An arginine on a β-strand stands out at this site on a bacterial DUF1425 domain-containing protein. It shares the surface with acidic loop residues, a small nonpolar patch and a stretch of strand rich in serine and threonine.

Target sequence: MKKTLFSSSLLLLLLTAVGCYSTGHSDPRVTFIDRGLSTHINITDISTSVNSGSLLEAQVVGYNKSSKYRRFQYKVDWFDETNRLVKSTHDHWRDVSADQKSEFHINAIGPNPDARSFKLKIRK

The starting design is a helical minibinder of 89 residues: NEEELEESAQFLSRRAQAVMVLRDSLKKGGGEKSPKAEELLEKLANSSPKEFASVLREMREEFKDVPEVRRAVEFELASFERRLKRAAQ

Predicted complex (target, then binder):
């Protein structure tokens, strides 16, 4: 696996799309609308798969690293291969909560087979 | 030219996402420990547009008994073929 370390341009492109490694820092698919929230909540893992309905599915793990229970909202925007927004019935903010020092989970399913990438937006 | 650069960037993005989806699907299906899995993922990650579909078909055959991988390969092949069809118009 050492060969992959010499493909710096590919690694940079993978950082825009990769969820296999926990960076623990900034995943380009994740946007915190409220900067203060990012000091308490982080996204630790994103994994993708194709479900039995032939739709892309993302499973997101986050962590509330603070000592307080937190309630916040998220929204998932899906994009086709030309980076155009794919229309979705889930085009709205959803509530999520995380106990202090605990993981939380978000599951997102692409609205149709053209959905190939997504952005997760998080706000208070 | 700028049009060729955009097409190359779109392919590189598609390739990167395909690698990510297939790596995750292998992990979910239990095939990630195979030396062949890492070999084929690397081959896919470095594939040209002309090689991309061929590598995916190779993965389909190697992991034909792993439903998670089979679904992911078919998804990626269908998506790529739609793009080629669109580009030819």
């Amino acid at each position: 696996m050492k060969k992959t370390l010499f493909s710096s341009s590919l690694l940079l492109l993978l950082l825009t799309a990769v969820g296999c490694y926990s960076t623990g820092h900034s995943d380009p698919r994740v946007t915190f609308i409220d900067r203060g929230l990012s000091t308490h909540i982080n996204i630790t893992d994103i994994s993708t798969s194709v479900n039995s309905g032939s739709l892309l599915e993302a499973q997101v793990v986050g962590y509330n690293k603070s000592s307080k229970y937190r309630r916040f909202q998220y929204k998932v925007d899906w994009f086709d291969e030309t980076n155009r927004l794919v229309k979705s019935t889930h085009d709205h903010w959803r509530d999520v909560s995380a106990d202090q020092k605990s993981e939380f989970h978000i599951n997102a399913i692409g609205p149709n087979p053209d959905a190939r990438s997504f952005k997760l937006k998080i706000r208070k | 030219n700028e049009e060729e650069l955009e097409e190359s960037a779109q392919f590189l993005s598609r390739r990167a996402q395909a690698v990510m989806v297939l790596r995750d699907s292998l992990k979910k299906g239990g095939g990630e420990k195979s030396p062949k899995a890492e070999e084929l993922l690397e081959k896919l990650a470095n594939s040209s547009p002309k090689e991309f579909a061929s590598v995916l078909r190779e993965m389909r055959e190697e992991f034909k008994d792993v439903p998670e991988v089979r679904r992911a390969v078919e998804f990626e092949l269908a998506s790529f073929e739609r793009r080629l069809k669109r580009a030819a118009q």

That arginine is target R116, and the binder meets the site with helices 1 and 4. All structures here are computer models, and every outcome is a prediction made by evaluating them, with nothing measured. Each mutant is made from the running best, initially the starting design, and compared with it; an edit is carried forward only if it ranks higher.

## Mutant 1: E76I

Binder E76, on helix 4, forms a salt bridge with target R116. What happens if it becomes isoleucine?

Prediction: The edit is expected to reduce affinity. I76 finds no lasting partner, the binder shifts, and its S79 loses a hydrogen bond to target R116. An acid probably suits this position because it balances the arginine's charge.

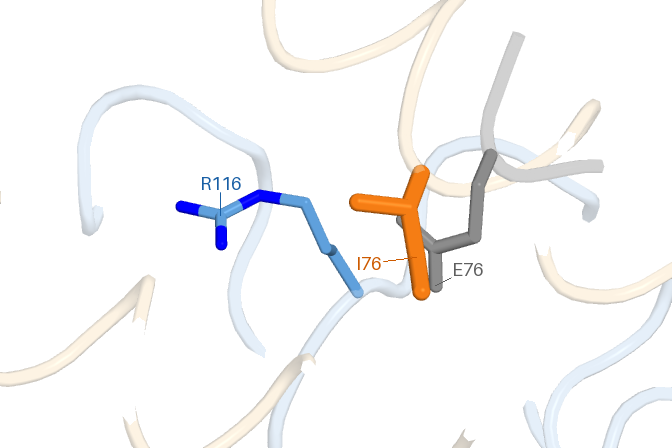
E76I beside target R116, with the old side chain in gray, the new one in orange and the target residue in blue. Here and below, any dashes link polar atoms that lie close in one sampled model; the text goes by what most predictions agree on, which may be fewer bonds.

## Mutant 2: D24Y

On helix 1, binder D24 lies against target S47 and T48, hydrogen bonding to the threonine's side chain and backbone. How does tyrosine compare?

Prediction: It ranks lower. Y24 extends the contact to target S49 but makes neither hydrogen bond. Binder R86 now touches target T82, while binder V21 leaves target L56. The ring may be too bulky beside this strand.

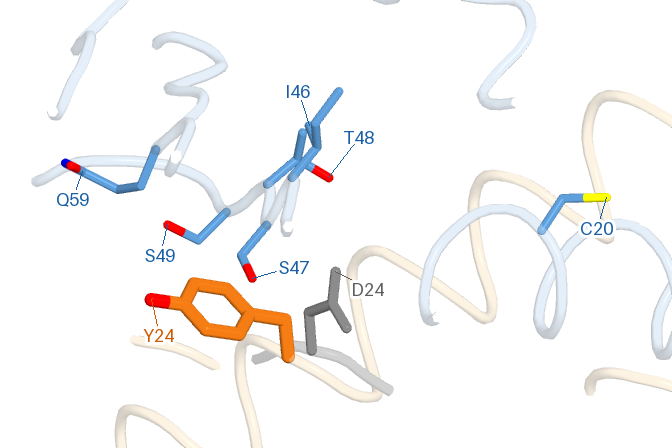
D24Y with target residues including S47, T48 and S49.

## Mutant 3: E42D

Binder E42, on helix 2, has no consistent contact with the target. Does shortening it to aspartate matter?

Prediction: The edit is predicted to be neutral. D42 also stays out of the interface and keeps the same charge.

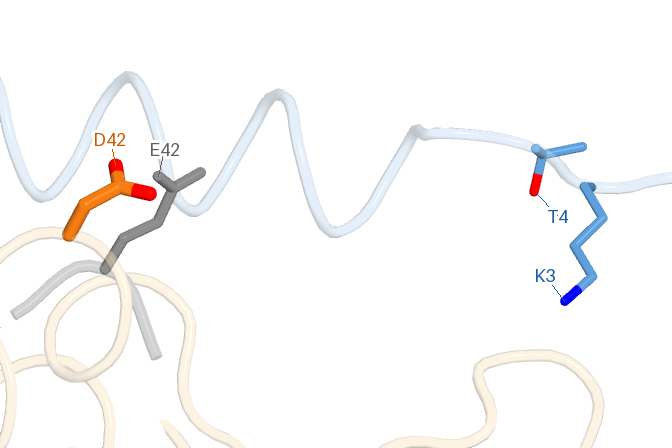
E42D with target K3 and T4.

## Mutant 4: G29A

Binder G29, on helix 1, has no regular partner on the target. What does alanine do here?

Prediction: The ranking is essentially unchanged. A29 does not engage the target either, and alanine's greater helix propensity brings no evident advantage.

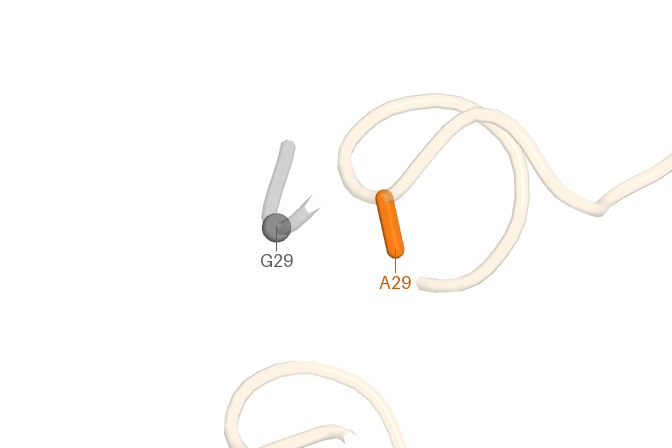
G29A, with no target residue near enough to be drawn.

## Mutant 5: R82L

Binder R82, on helix 4, pairs with the negative charge of target D114. What follows from replacing it with leucine?

Prediction: Leucine is predicted to destabilize the complex. The binder moves, and L82 rests against target E81. Binder V21 and S79 lose their contacts with target L56 and R116, respectively. Nonpolar contact with an acidic loop seems a poor substitute for the salt bridge.

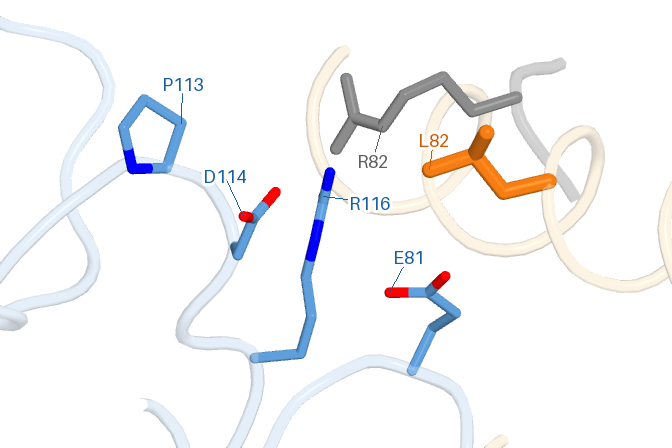
R82L among target E81, P113, D114 and R116.

## Mutant 6: F75N

The ring of binder F75, on helix 4, sits against target V50. How does a small, polar asparagine fare?

Prediction: It ranks far lower. The binder can no longer be placed reliably, so its new contacts are unknown. Loss of nonpolar packing is a plausible cause.

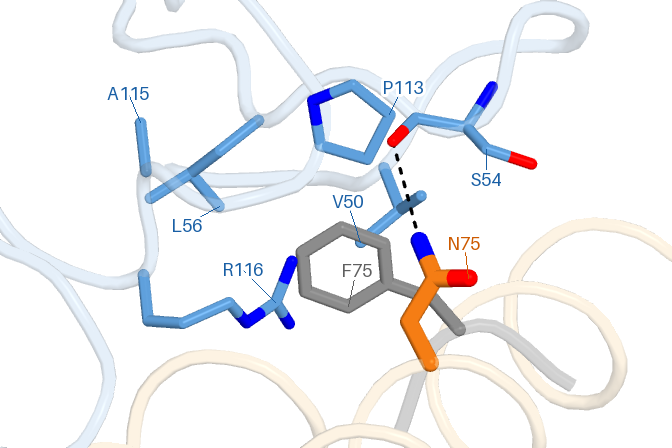
F75N with target residues including V50, L56 and P113.

## Mutant 7: F75S

What if binder F75, the neighbor of target V50, becomes the still smaller serine?

Prediction: The edit is predicted to be deleterious. S75 still touches target V50 and hydrogen bonds to target R116, while binder S79 loses its bond to that arginine. Binder R86 gains polar contacts with target D80 and T82. These additions apparently cannot replace the ring.

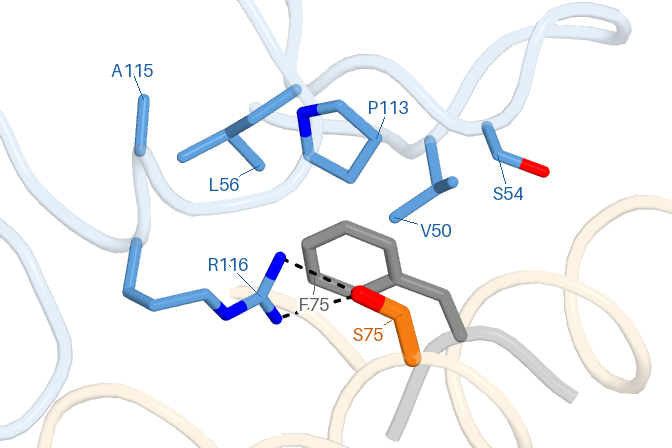
F75S with target residues including V50, S54 and R116.

## Mutant 8: F75L

Leucine is hydrophobic but not aromatic. How does it do in place of binder F75, against target V50?

Prediction: It is expected to reduce affinity sharply. L75 touches target V50 and R116, and binder A72 closes in on the valine, but binder S79 and R82 lose their links to target R116 and D114. All three replacements suggest that the ring's size and flat shape matter, though the contacts do not clearly explain why serine costs least.

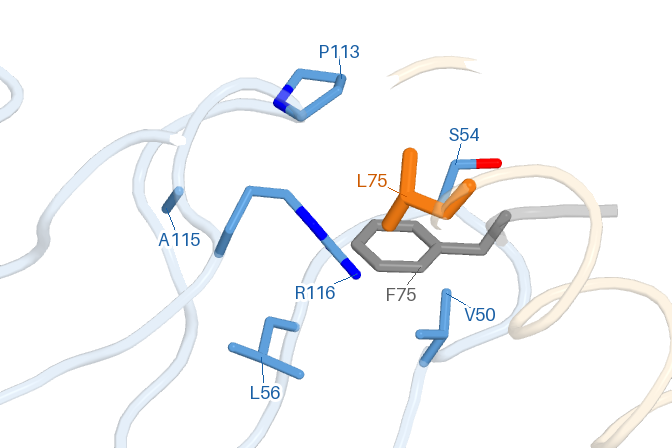
F75L with target residues including V50, L56 and R116.

## Mutant 9: D24G

Glycine removes the side chain with which binder D24 touches target S47 and hydrogen bonds to target T48. What is the effect?

Prediction: Affinity is expected to stay about the same. G24 only grazes the strand, and the binder repositions. Its R14 gains hydrogen bonds to target E81 and N83, while its R82 loses the salt bridge to target D114. The aspartate's bonds thus appear dispensable, or are offset by the new ones.

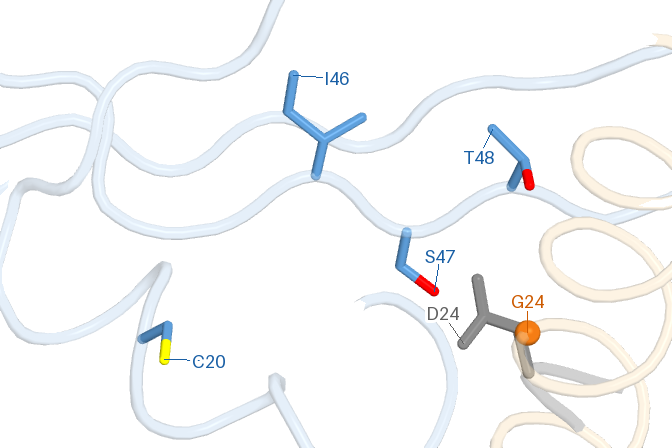
D24G near target C20, I46, S47 and T48.

## Mutant 10: A72I

Binder A72, on helix 4, just brushes target V50. What does the larger isoleucine bring?

Prediction: It is predicted to destabilize the complex severely. No trustworthy binding arrangement emerges. There may be too little room for a branched side chain so near the valine.

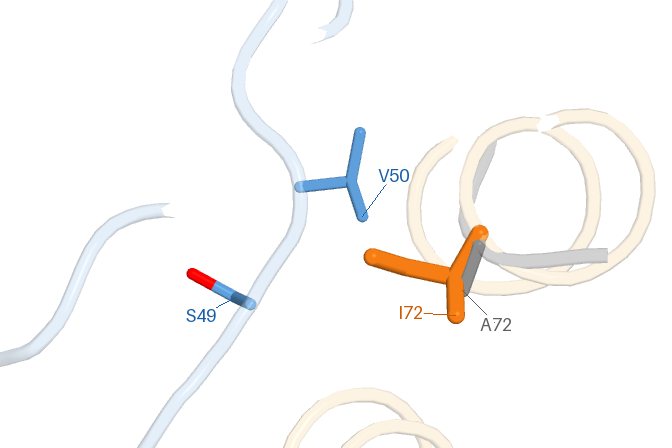
A72I laid onto the earlier design's pose, with target S49 and V50.

## Mutant 11: R82M

Methionine is long and flexible like arginine, but uncharged. How does it compare with binder R82, the salt-bridge partner of target D114?

Prediction: The mutant ranks lower. M82 settles against target E81 as the binder shifts. The backbone of binder F75 gains a hydrogen bond to target R116, but binder E76 and S79 lose their links to it. Together with leucine, this points to a need for positive charge.

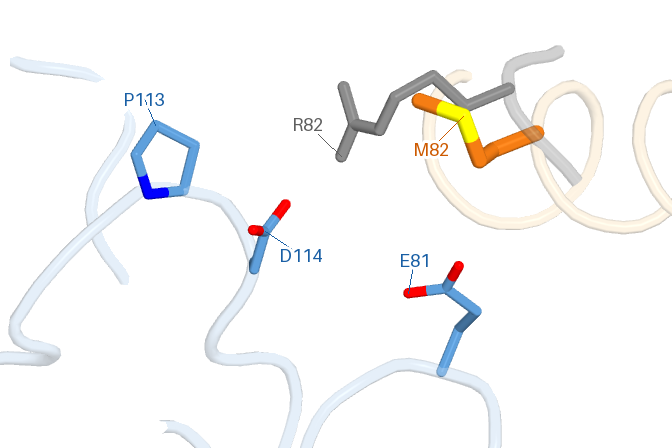
R82M beside target E81, P113 and D114.

## Mutant 12: R71I

Binder R71, on helix 4, lies along target V50 and N51 and hydrogen bonds to the valine's backbone. What happens with isoleucine?

Prediction: The edit is predicted to be strongly deleterious. The modelled complex is too uncertain to read contacts from. Isoleucine lacks both arginine's reach and its side-chain hydrogen bond donors, and either loss could be responsible.

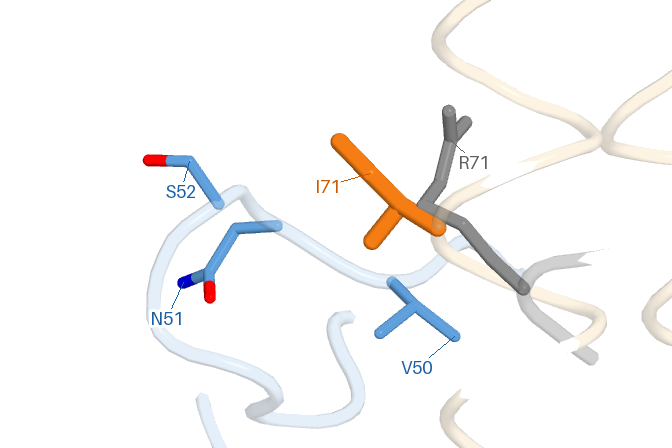
R71I with target V50, N51 and S52.

## Mutant 13: Q10N

Binder Q10, on helix 1, makes glancing contact with target T82. Does the shorter asparagine make a difference?

Prediction: It ranks about level with the running best. The binder moves, and N10 skims target N83 instead. This position is probably too peripheral for the amide's reach to matter.

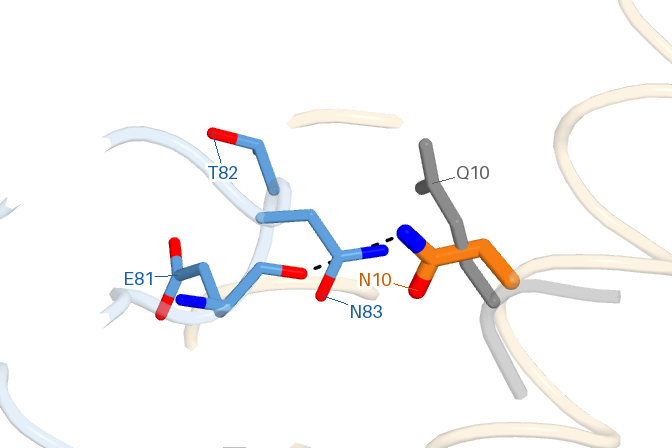
Q10N near target E81, T82 and N83.

## Mutant 14: D24Q

Binder D24 contacts target S47 and hydrogen bonds to target T48. How does a longer, neutral glutamine fare?

Prediction: Glutamine is expected to reduce affinity. Q24 touches both residues without the hydrogen bonds. Binder R14 gains a bond to the backbone of target E81, but binder R71 loses its bond to target V50. Since glycine is tolerated and tyrosine is not, added size is a likelier problem than lost charge.

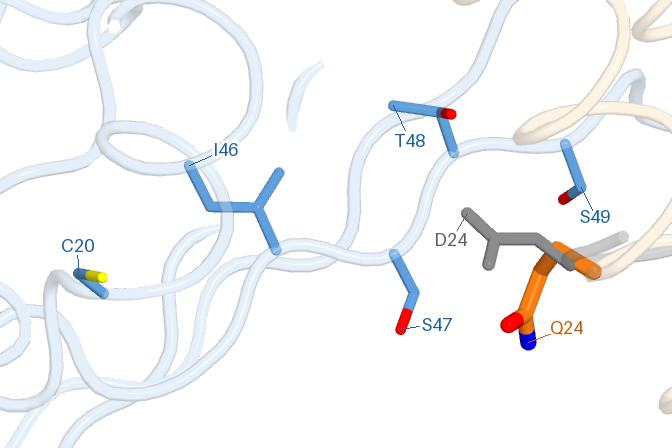
D24Q with target residues including S47, T48 and S49.

## Mutant 15: S25A

Binder S25, on helix 1, is in faint contact with target T48 and S49. What comes of removing its hydroxyl to give alanine?

Prediction: The edit is predicted to be beneficial, and this mutant becomes the running best. A25 has no persistent target contact, but the binder resettles so that its K28 hydrogen bonds to target S47, Q59 and the T48 backbone. Binder V21 and D24 lose packing against target L56 and T48, respectively. The benefit looks indirect, perhaps arising from a steadier helix or a better placed lysine.

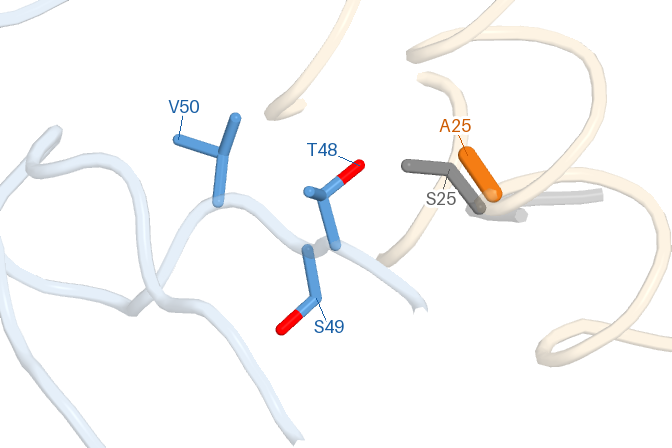
S25A beside target T48, S49 and V50.

## Mutant 16: R83L

Binder R83, on helix 4, leans against target E81 without forming a salt bridge. With S25A in place, what does leucine do here?

Prediction: It ranks higher and is carried forward. L83 keeps the contact with target E81. In the shifted complex, binder R82 forms a salt bridge with that glutamate and binder R86 touches it too. Binder E76 and S79 lose their links to target R116, and binder R86 loses a salt bridge to target D114. Position 83 seems to need only packing, leaving charge pairing to its neighbor.

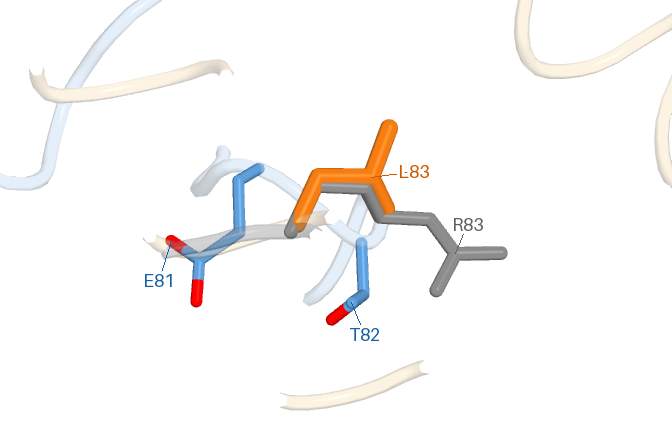
R83L with target E81 and T82, the old binder laid onto the new pose.

## Mutant 17: V21I

In the running best, binder V21 on helix 1 only just reaches target T48, V50 and L56. What does isoleucine's extra carbon change?

Prediction: It is expected to enhance affinity, and the edit joins S25A/R83L. I21 rests against target L56, binder Q17 gains a hydrogen bond to target R116, and binder E76 and S79 recover their links to that arginine. The longer side chain probably fills a gap over the nonpolar patch.

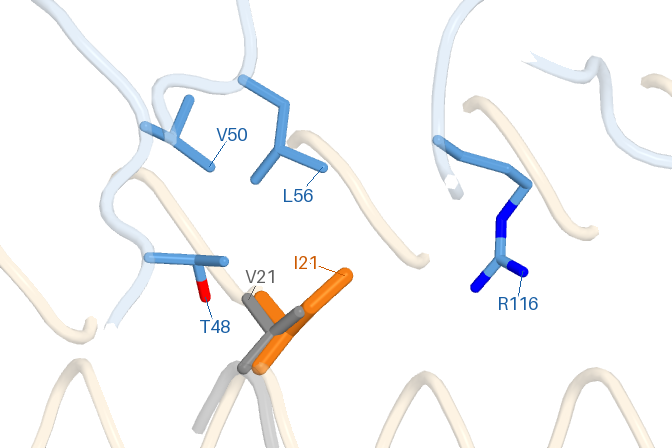
V21I among target T48, V50, L56 and R116.

## Mutant 18: R14F

Binder R14, on helix 1, lies against target R116, with their positive charges close together. How does phenylalanine compare?

Prediction: Phenylalanine is predicted to stabilize the complex and is kept. F14 contacts target E81 and R116, and its backbone hydrogen bonds to the latter. Binder Q17 switches its hydrogen bond to that arginine's backbone, and binder F75 reaches target P113, while binder S79 and R86 each give up a contact. The ring likely preserves packing while relieving charge repulsion.

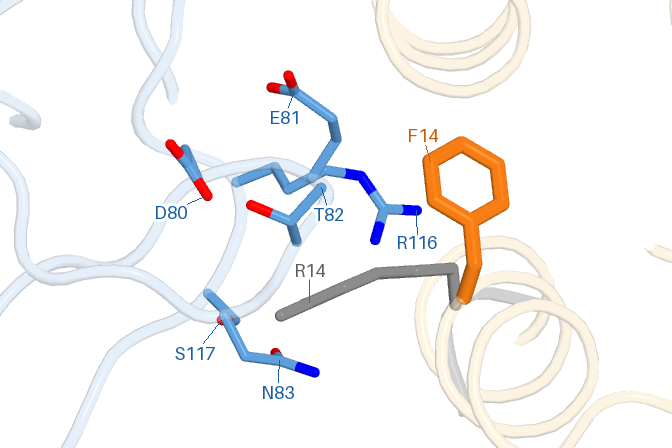
R14F with target residues including E81, R116 and S117.

## Mutant 19: R86K

Binder R86, on helix 4, now forms salt bridges with target D80 and E81, touches target T82 and sits near the positive target R84. What does lysine change?

Prediction: The swap is predicted to be neutral, so arginine stays. K86 keeps both salt bridges but loses the threonine contact and the closeness to target R84. These changes may cancel, or the charge alone may be what counts.

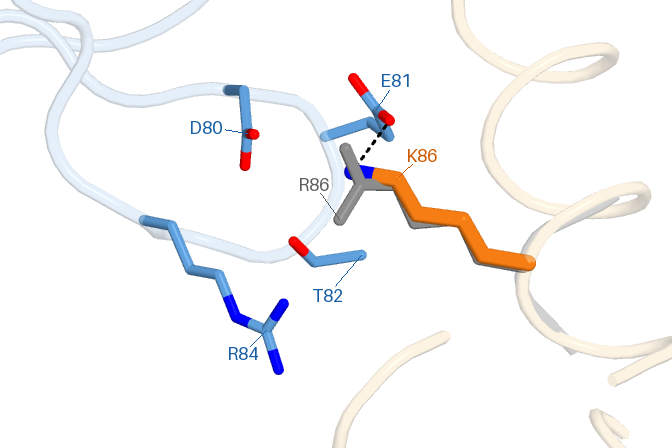
R86K with target D80, E81, T82 and R84.

## What the target wants

The best design overall carries R14F/V21I/S25A/R83L and ranks far higher than the starting design, with a confidently predicted interface.

Final sequence: NEEELEESAQFLSFRAQAVMILRDALKKGGGEKSPKAEELLEKLANSSPKEFASVLREMREEFKDVPEVRRAVEFELASFERLLKRAAQ

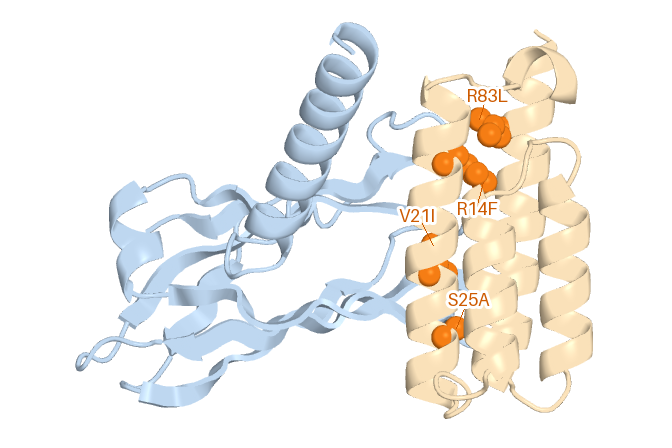
The whole final complex, with the target in pale blue, the binder in pale orange and the side chains that differ from the start as orange spheres.

The predictions favor a closely fitted nonpolar center. Binder F75 ends up against target V50, S54, L56, P113 and R116, and no tested replacement matches its ring. Nearby, they favor isoleucine at binder position 21 to reach target L56, a small residue at 72, and arginine at 71 to bond with the backbone of target V50.

Around this center, they favor complementary charges. Target R116 suits an acid at binder position 76 and an uncharged ring at 14, with binder Q17 bonding to its backbone. Target D80, E81 and D114 suit arginine at binder position 82 and either arginine or lysine at 86, while leucine supplies packing at 83. Along the polar strand, the preference is for aspartate or glycine at binder position 24 and alanine at 25, with binder K28 reaching target S47 and Q59.

The predictions argue against added bulk at binder positions 24 and 72, loss of the ring at 75, nonpolar replacements at 71, 76 and 82, and a positive charge at 14 pressed against target R116.